Editing a nanobody against a viral GIY-YIG protein

The target is a GIY-YIG domain-containing protein from a viral metagenome.

Target sequence: MWNVYLLEDLDHKRTYVGATLDIHRRLLQHNGIQAGGARATSGREWSRVCHVTGFPHQKSALQFEWKWKNLSKKEVGKTALGRRIQALIVLLNLEQSTSKATDYKEYVDNLQVVWEDSRNVVDV

Starting nanobody, numbered sequentially along the chain: EVQLVESGGGLVQAGGSLRLSCAASGSISNFLQMGWYRQAPGKQRVVVASILSSGVTRYSNSVKGRFTISRDNAKNTVYLQMNSLKPEDTAVYYCWLQYPLRPNYWGQGTQVTVSS

Co-folded model of the target and the binder:
């Protein structure tokens, strides 16, 4: 099952969006506990803010990931996390991630957002 | 602070219909989505249908074409019209409300039982 996830670093200064089959192992990789992290996340400690589930295949997850990143660049907000959350809200209200992507209503499962960061981030 | 109150559950024969209601007390502005989960005996709670604040609706594949979610904004109430009910629809149905960055709000649940 493919997931698209959002990380925030310990200092609340940086965010990262990615896609994976295993959100637990991927977080260990980003934190340098296991090999295979990413250049953008190297040298920082990360926690997962949320992940999105319900993607029928890898292509749909990667299209969602790309659109989330693209929309985030257009957001004007005080914090990196705030811009990512606002972009996610916009993205979830679209009919599809990109112009060639499968419509969300055609997914076998519903898209679902799971909020999982134990740090209190309700004041974004 | 929001409370969710479900109603409309009950016993119905296969092929029958039920309409569930979920009334939200208090202000529910800026929510992401509302909807229904269900939990069958011995199984995990799974999503049935949701409606985003924009009015966009989504359905699990098992209920598409049979169930319809709708919202009455004036009453802060979400409905689930369940048609062509099957024994496998038997479950406790939970209303839920999601805000960004917060745990979901849940109702107490209402039992739906579909006899063959």

All structures and binding effects here are inferred by computation rather than measured.

1. Given L32P and L101R, the variant is expected to bind far more weakly than the starting design. Originally, binder Leu32 in CDR1 rests against target Leu92 and Val113, and binder Leu101 in CDR3 against target Ile85 and Trp115. The variant cannot be placed reliably, perhaps because proline distorts the loop or arginine brings charge onto a greasy surface.

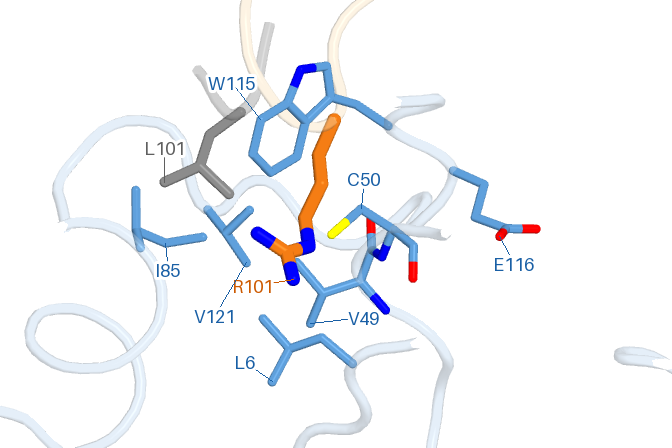
L101R overlaid on the earlier pose, with the old side chain gray, the new one orange and target residues, including Ile85 and Trp115, blue. In every panel, a dashed line is a polar contact in that particular model; only those that persist from model to model count as bonds in the text.

2. When L52I and Y99F are introduced, predicted binding drops sharply. Binder Leu52 in CDR2 lies against target Leu92 and Asn93, both helical, while binder Tyr99 only grazes target Trp115. No dependable pose emerges afterward. Isoleucine branches closer to the backbone than leucine and may fit the helix poorly.

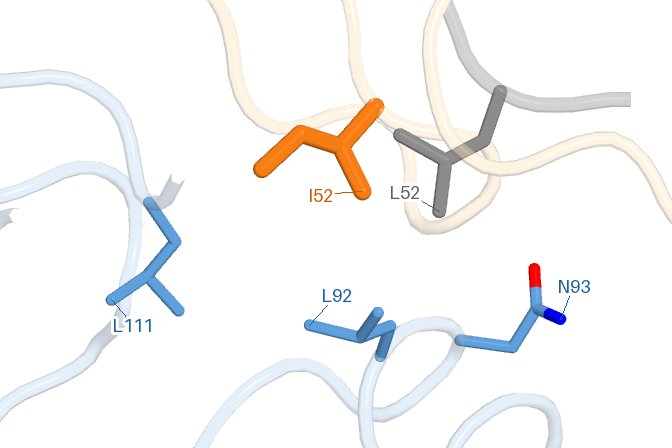
L52I beside target Leu92, Asn93 and Leu111.

3. For Q98R with L101I, the computed verdict is a badly impaired binder. Binder Gln98 hydrogen-bonds to the backbone of target Val113 and, like binder Leu101, leans on target Trp115. The variant's placement is uncertain, but a longer, charged residue and a differently branched one could each spoil the fit along this strand.

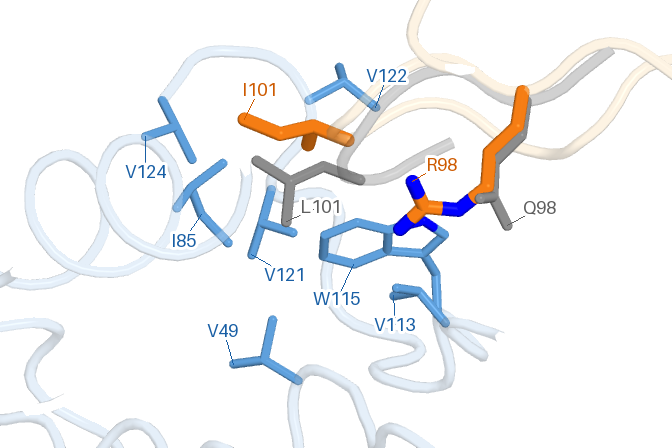
Q98R and L101I overlaid on the earlier pose, near target Ile85, Val113 and Trp115.

4. The model says S54G, R102E and N104D strengthen the interface, so this variant becomes the current lead. Binder Ser54 hydrogen-bonds to target Asn93, and Gly54 does so through its backbone. Binder Glu102, like the arginine before it, brushes target Trp115, as Asp104 now does. Binder Leu32 gains packing with target Ile89, binder Val56 with target Asn93, and binder Tyr99 adds a backbone hydrogen bond to target Trp115, though binder Lys64 loses its bond to target Tyr107. Glycine may let CDR2 settle closer, but the more negative CDR3 could matter as much.

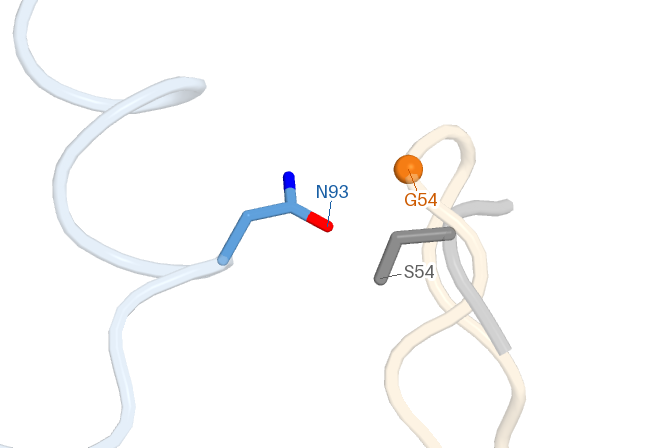
S54G beside target Asn93.

5. Given S53P and L101M, binding is expected to fall far short of the current lead. Binder Ser53 skims target Ile89 and Asn93, and proline skims only the latter. Binder Met101 keeps leucine's contacts with target Ile85 and Trp115 but trades Leu81 for Val49. Packing also appears elsewhere, so the contacts don't explain such a large drop.

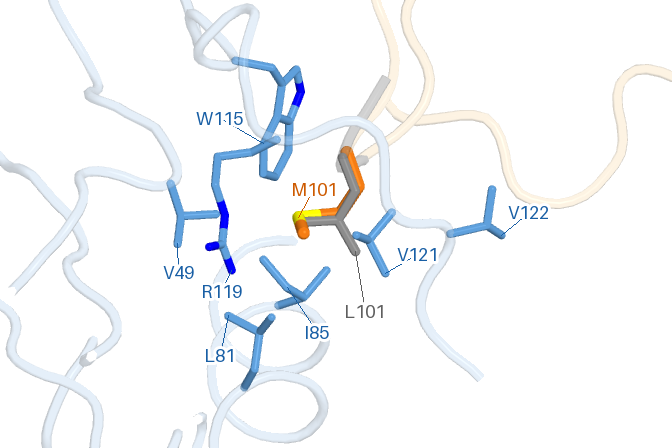
L101M among target Val49, Leu81, Ile85 and Trp115.

6. When S29F and Y99F enter the current lead, modelled binding is greatly weakened. Binder Ser29 has no stable target contact, and binder Tyr99 bonds to target Trp115 through backbone atoms that phenylalanine also has. With no trustworthy pose the cause is unclear, although a bulky ring at position 29 might reshape CDR1.

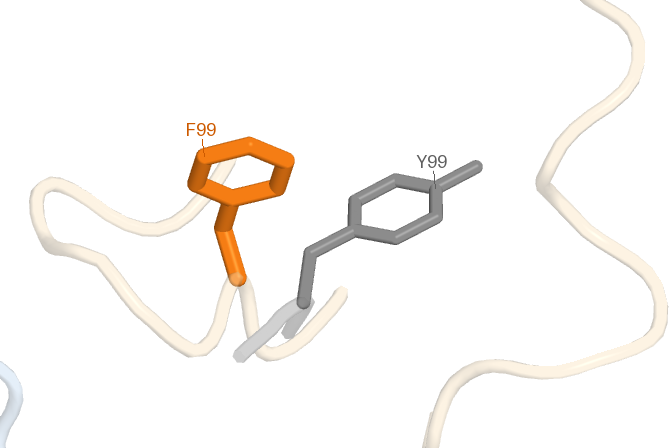
Y99F overlaid on the earlier pose, with no target residue close enough to draw.

7. For L52F with R58Y, the predicted verdict is a much poorer binder. Binder Leu52 sits on target Leu92 and Asn93, while binder Arg58 hydrogen-bonds to the backbone of target Leu92 and lies against target Tyr104. The variant finds no convincing placement, suggesting that rigid rings fit this spot poorly.

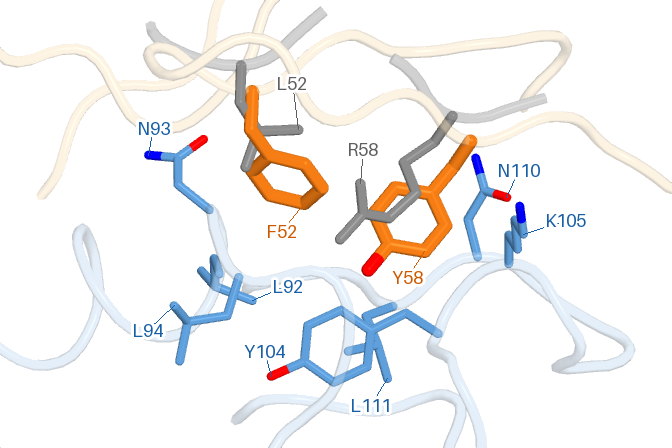
L52F and R58Y near target Leu92, Asn93 and Tyr104.

8. The model says L52E and Q98W severely weaken the interface. The new contacts are unresolved, but binder Glu52 would press a charge against target Leu92. Binder Trp98 would replace the glutamine that bonds to target Val113 with a bulky ring beside target Trp115. Either could be costly.

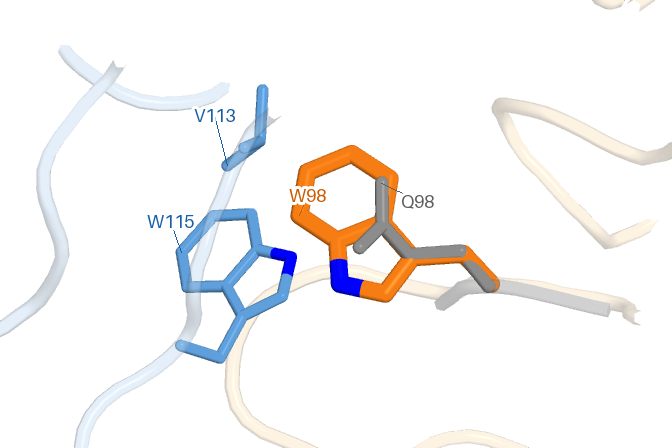
Q98W overlaid on the earlier pose, beside target Val113 and Trp115.

9. Given L52E, L101F and P103N, expected binding is far below the current lead. Binder Leu101 nestles among target Leu81, Ile85 and Trp115, whereas binder Pro103 has no lasting contact. No reliable pose results. Glutamate at binder position 52 is again a suspect, though phenylalanine may also crowd the patch that leucine fits.

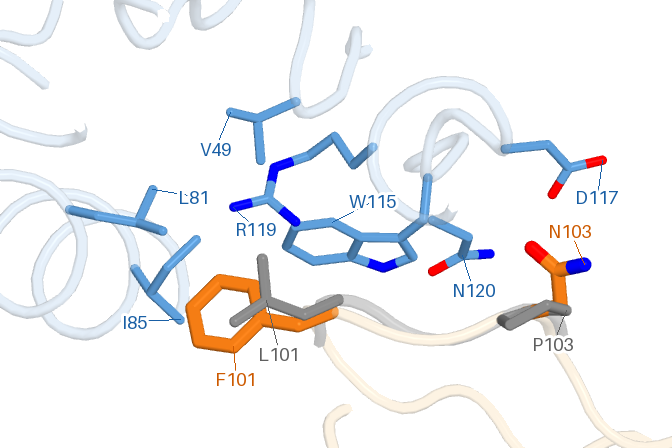
L101F and P103N overlaid on the earlier pose, near target Leu81, Ile85, Trp115 and Asn120.

10. When L32T, P100V and L101Y are introduced, predicted binding falls steeply. Binder Leu32 spans target Ile89, Leu92, Val113 and Trp115, and binder Pro100 joins Leu101 on target Ile85 and Trp115. The variant has no settled pose, plausibly because this step alters size, polarity and loop stiffness across the hydrophobic center.

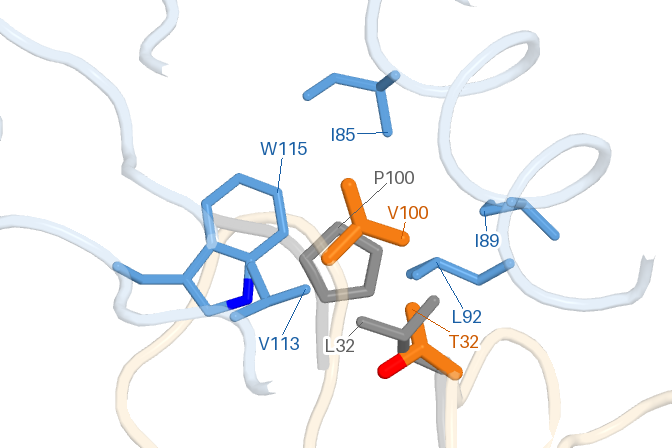
L32T and P100V overlaid on the earlier pose, against target Ile85, Ile89, Leu92, Val113 and Trp115.

11. For R58K with Y59P, the computed verdict is a roughly equivalent binder, and the current lead stays. The pose shifts: binder Lys58 gives up arginine's contacts with target Leu92 and Tyr104, bonding instead to the backbone of target Asp109 and resting on Asn110 and Gln112. Binder position 59 grazes target Asn110 either way. Binder Gln33 and Leu52 gain contacts while Leu32 and Tyr37 lose some, so the changes may cancel.

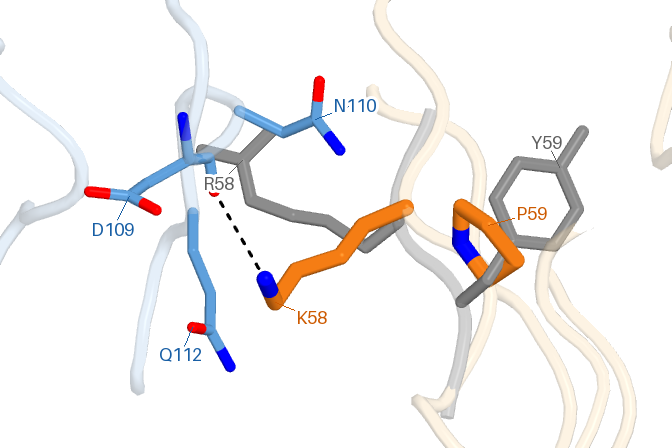
R58K and Y59P near target Asp109, Asn110 and Gln112, with the old binder overlaid on the new pose.

12. The model says L32K, G55E and L101I weaken the interface drastically. Binder Gly55 only brushes target Asn93, but both replaced leucines lie on the hydrophobic patch. The variant's pose is uncertain. Burying lysine against target Ile89 and Leu92 seems especially unfavorable, although this step doesn't isolate it.

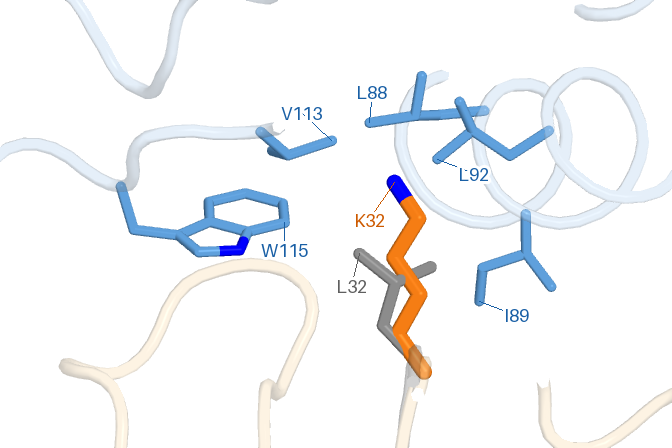
L32K overlaid on the earlier pose, among target Ile89, Leu92, Val113 and Trp115.

13. Given E102Q and D104G, the variant is expected to bind much more weakly than the current lead. Binder Glu102 and Asp104 only skim target Trp115. Gln102 still does, also grazing target Arg119 and Val121, while binder Gly104 has no steady partner. Binder Leu32 loses target Ile89 and Leu92, and binder Tyr99 loses its bond to target Trp115. Together with step 4, this suggests that one or both acids help seat the loops indirectly.

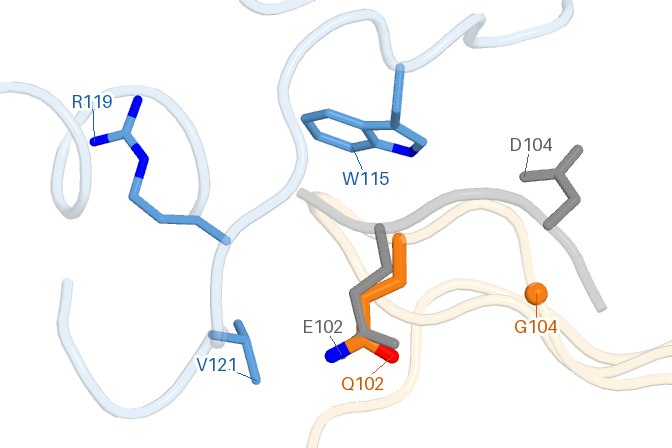
E102Q and D104G near target Trp115, Arg119 and Val121.

14. When N30G and Y99F are introduced, predicted binding improves, and both edits are carried forward. Binder position 30 has no stable target contact before or after, and binder Phe99 keeps the backbone bond to target Trp115, so contacts don't explain the gain. Phenylalanine is tolerated here, which points suspicion toward its companion edits in steps 2 and 6.

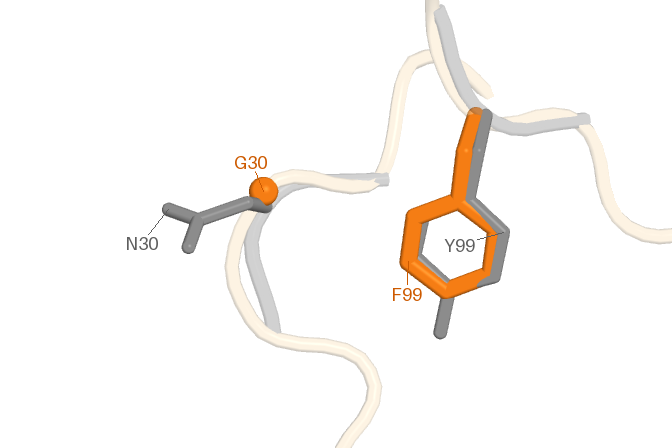
N30G and Y99F, with no target residue close enough to draw.

15. For L32Y, F99L and P100L, the modelled verdict is a far weaker binder. Binder Leu32 meets target Ile89, Leu92 and Val113, while binder Phe99 and Pro100 engage target Trp115. The variant cannot be positioned confidently. Tyrosine may be too large, and losing proline may loosen CDR3.

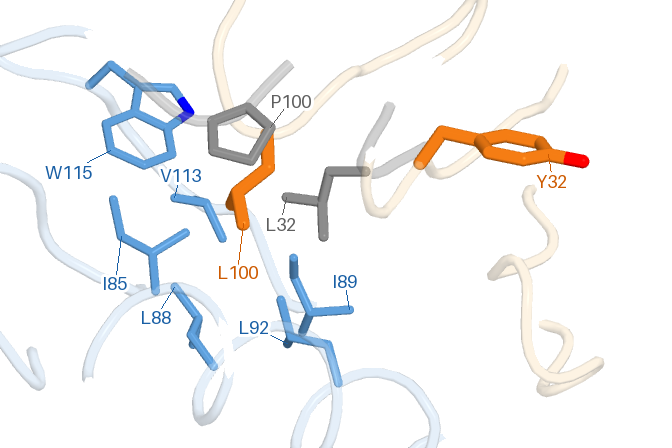
L32Y and P100L near target Ile85, Ile89, Leu92 and Trp115.

16. The model says M34I and T57L strengthen the interface, and both edits are kept. Binder Thr57 lightly touches target Lys105, but neither new residue makes a lasting target contact. Binder Leu32 regains packing on target Trp115, so the benefit may come from subtle loop positioning.

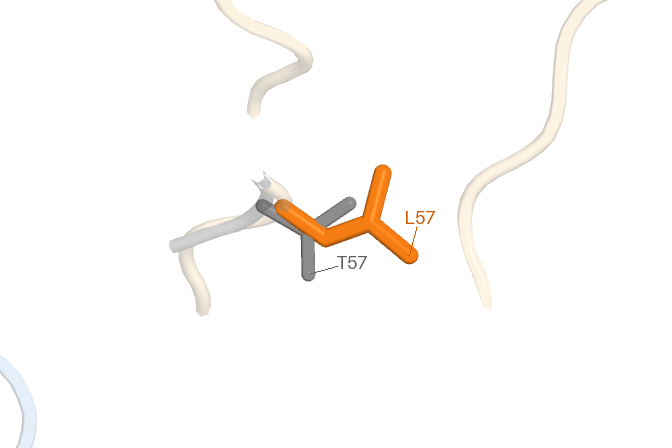
T57L, with no target residue close enough to draw.

The best design comes from step 16 and carries N30G, M34I, S54G, T57L, Y99F, R102E and N104D. It is predicted to bind far better than the start, with a confidently modelled interface.

Final sequence: EVQLVESGGGLVQAGGSLRLSCAASGSISGFLQIGWYRQAPGKQRVVVASILSGGVLRYSNSVKGRFTISRDNAKNTVYLQMNSLKPEDTAVYYCWLQFPLEPDYWGQGTQVTVSS

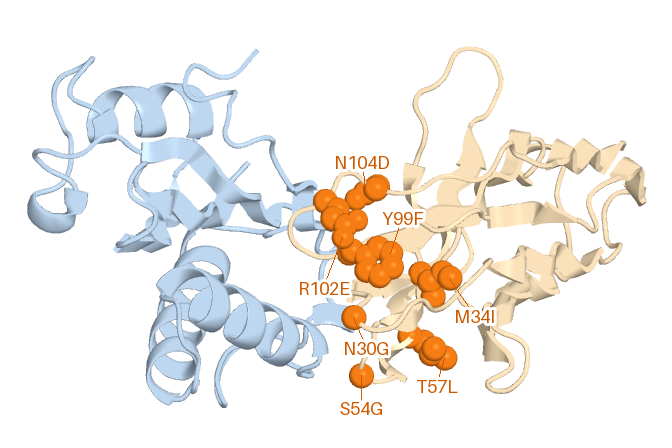
The final complex, with the target pale blue, the binder pale orange and side chains that differ from the start as orange spheres.

The predictions favor a closely fitted, nonaromatic hydrophobic center: binder Leu32 on target Ile89, Leu92, Val113 and Trp115, binder Pro100 and Leu101 on target Ile85 and Trp115, and binder Leu52 on target Leu92 and Asn93. Around it they favor polar side chains that reach the target backbone, with binder Gln98, Arg58, Asn61 and Lys64 bonding to target Val113, Leu92, Val108 and Lys105, respectively. Binder Tyr37 and Val47 add framework contacts with target Gln112.

The predicted gains come from grouped edits around the binder's contact center: glycines at 30 and 54, hydrophobic residues at 34, 57 and 99, and acids at 102 and 104. The predictions argue against removing those acids together, and against adding charge, aromatic bulk or different branching at binder positions 32, 52, 98, 100 and 101, though none of those edits is tested alone.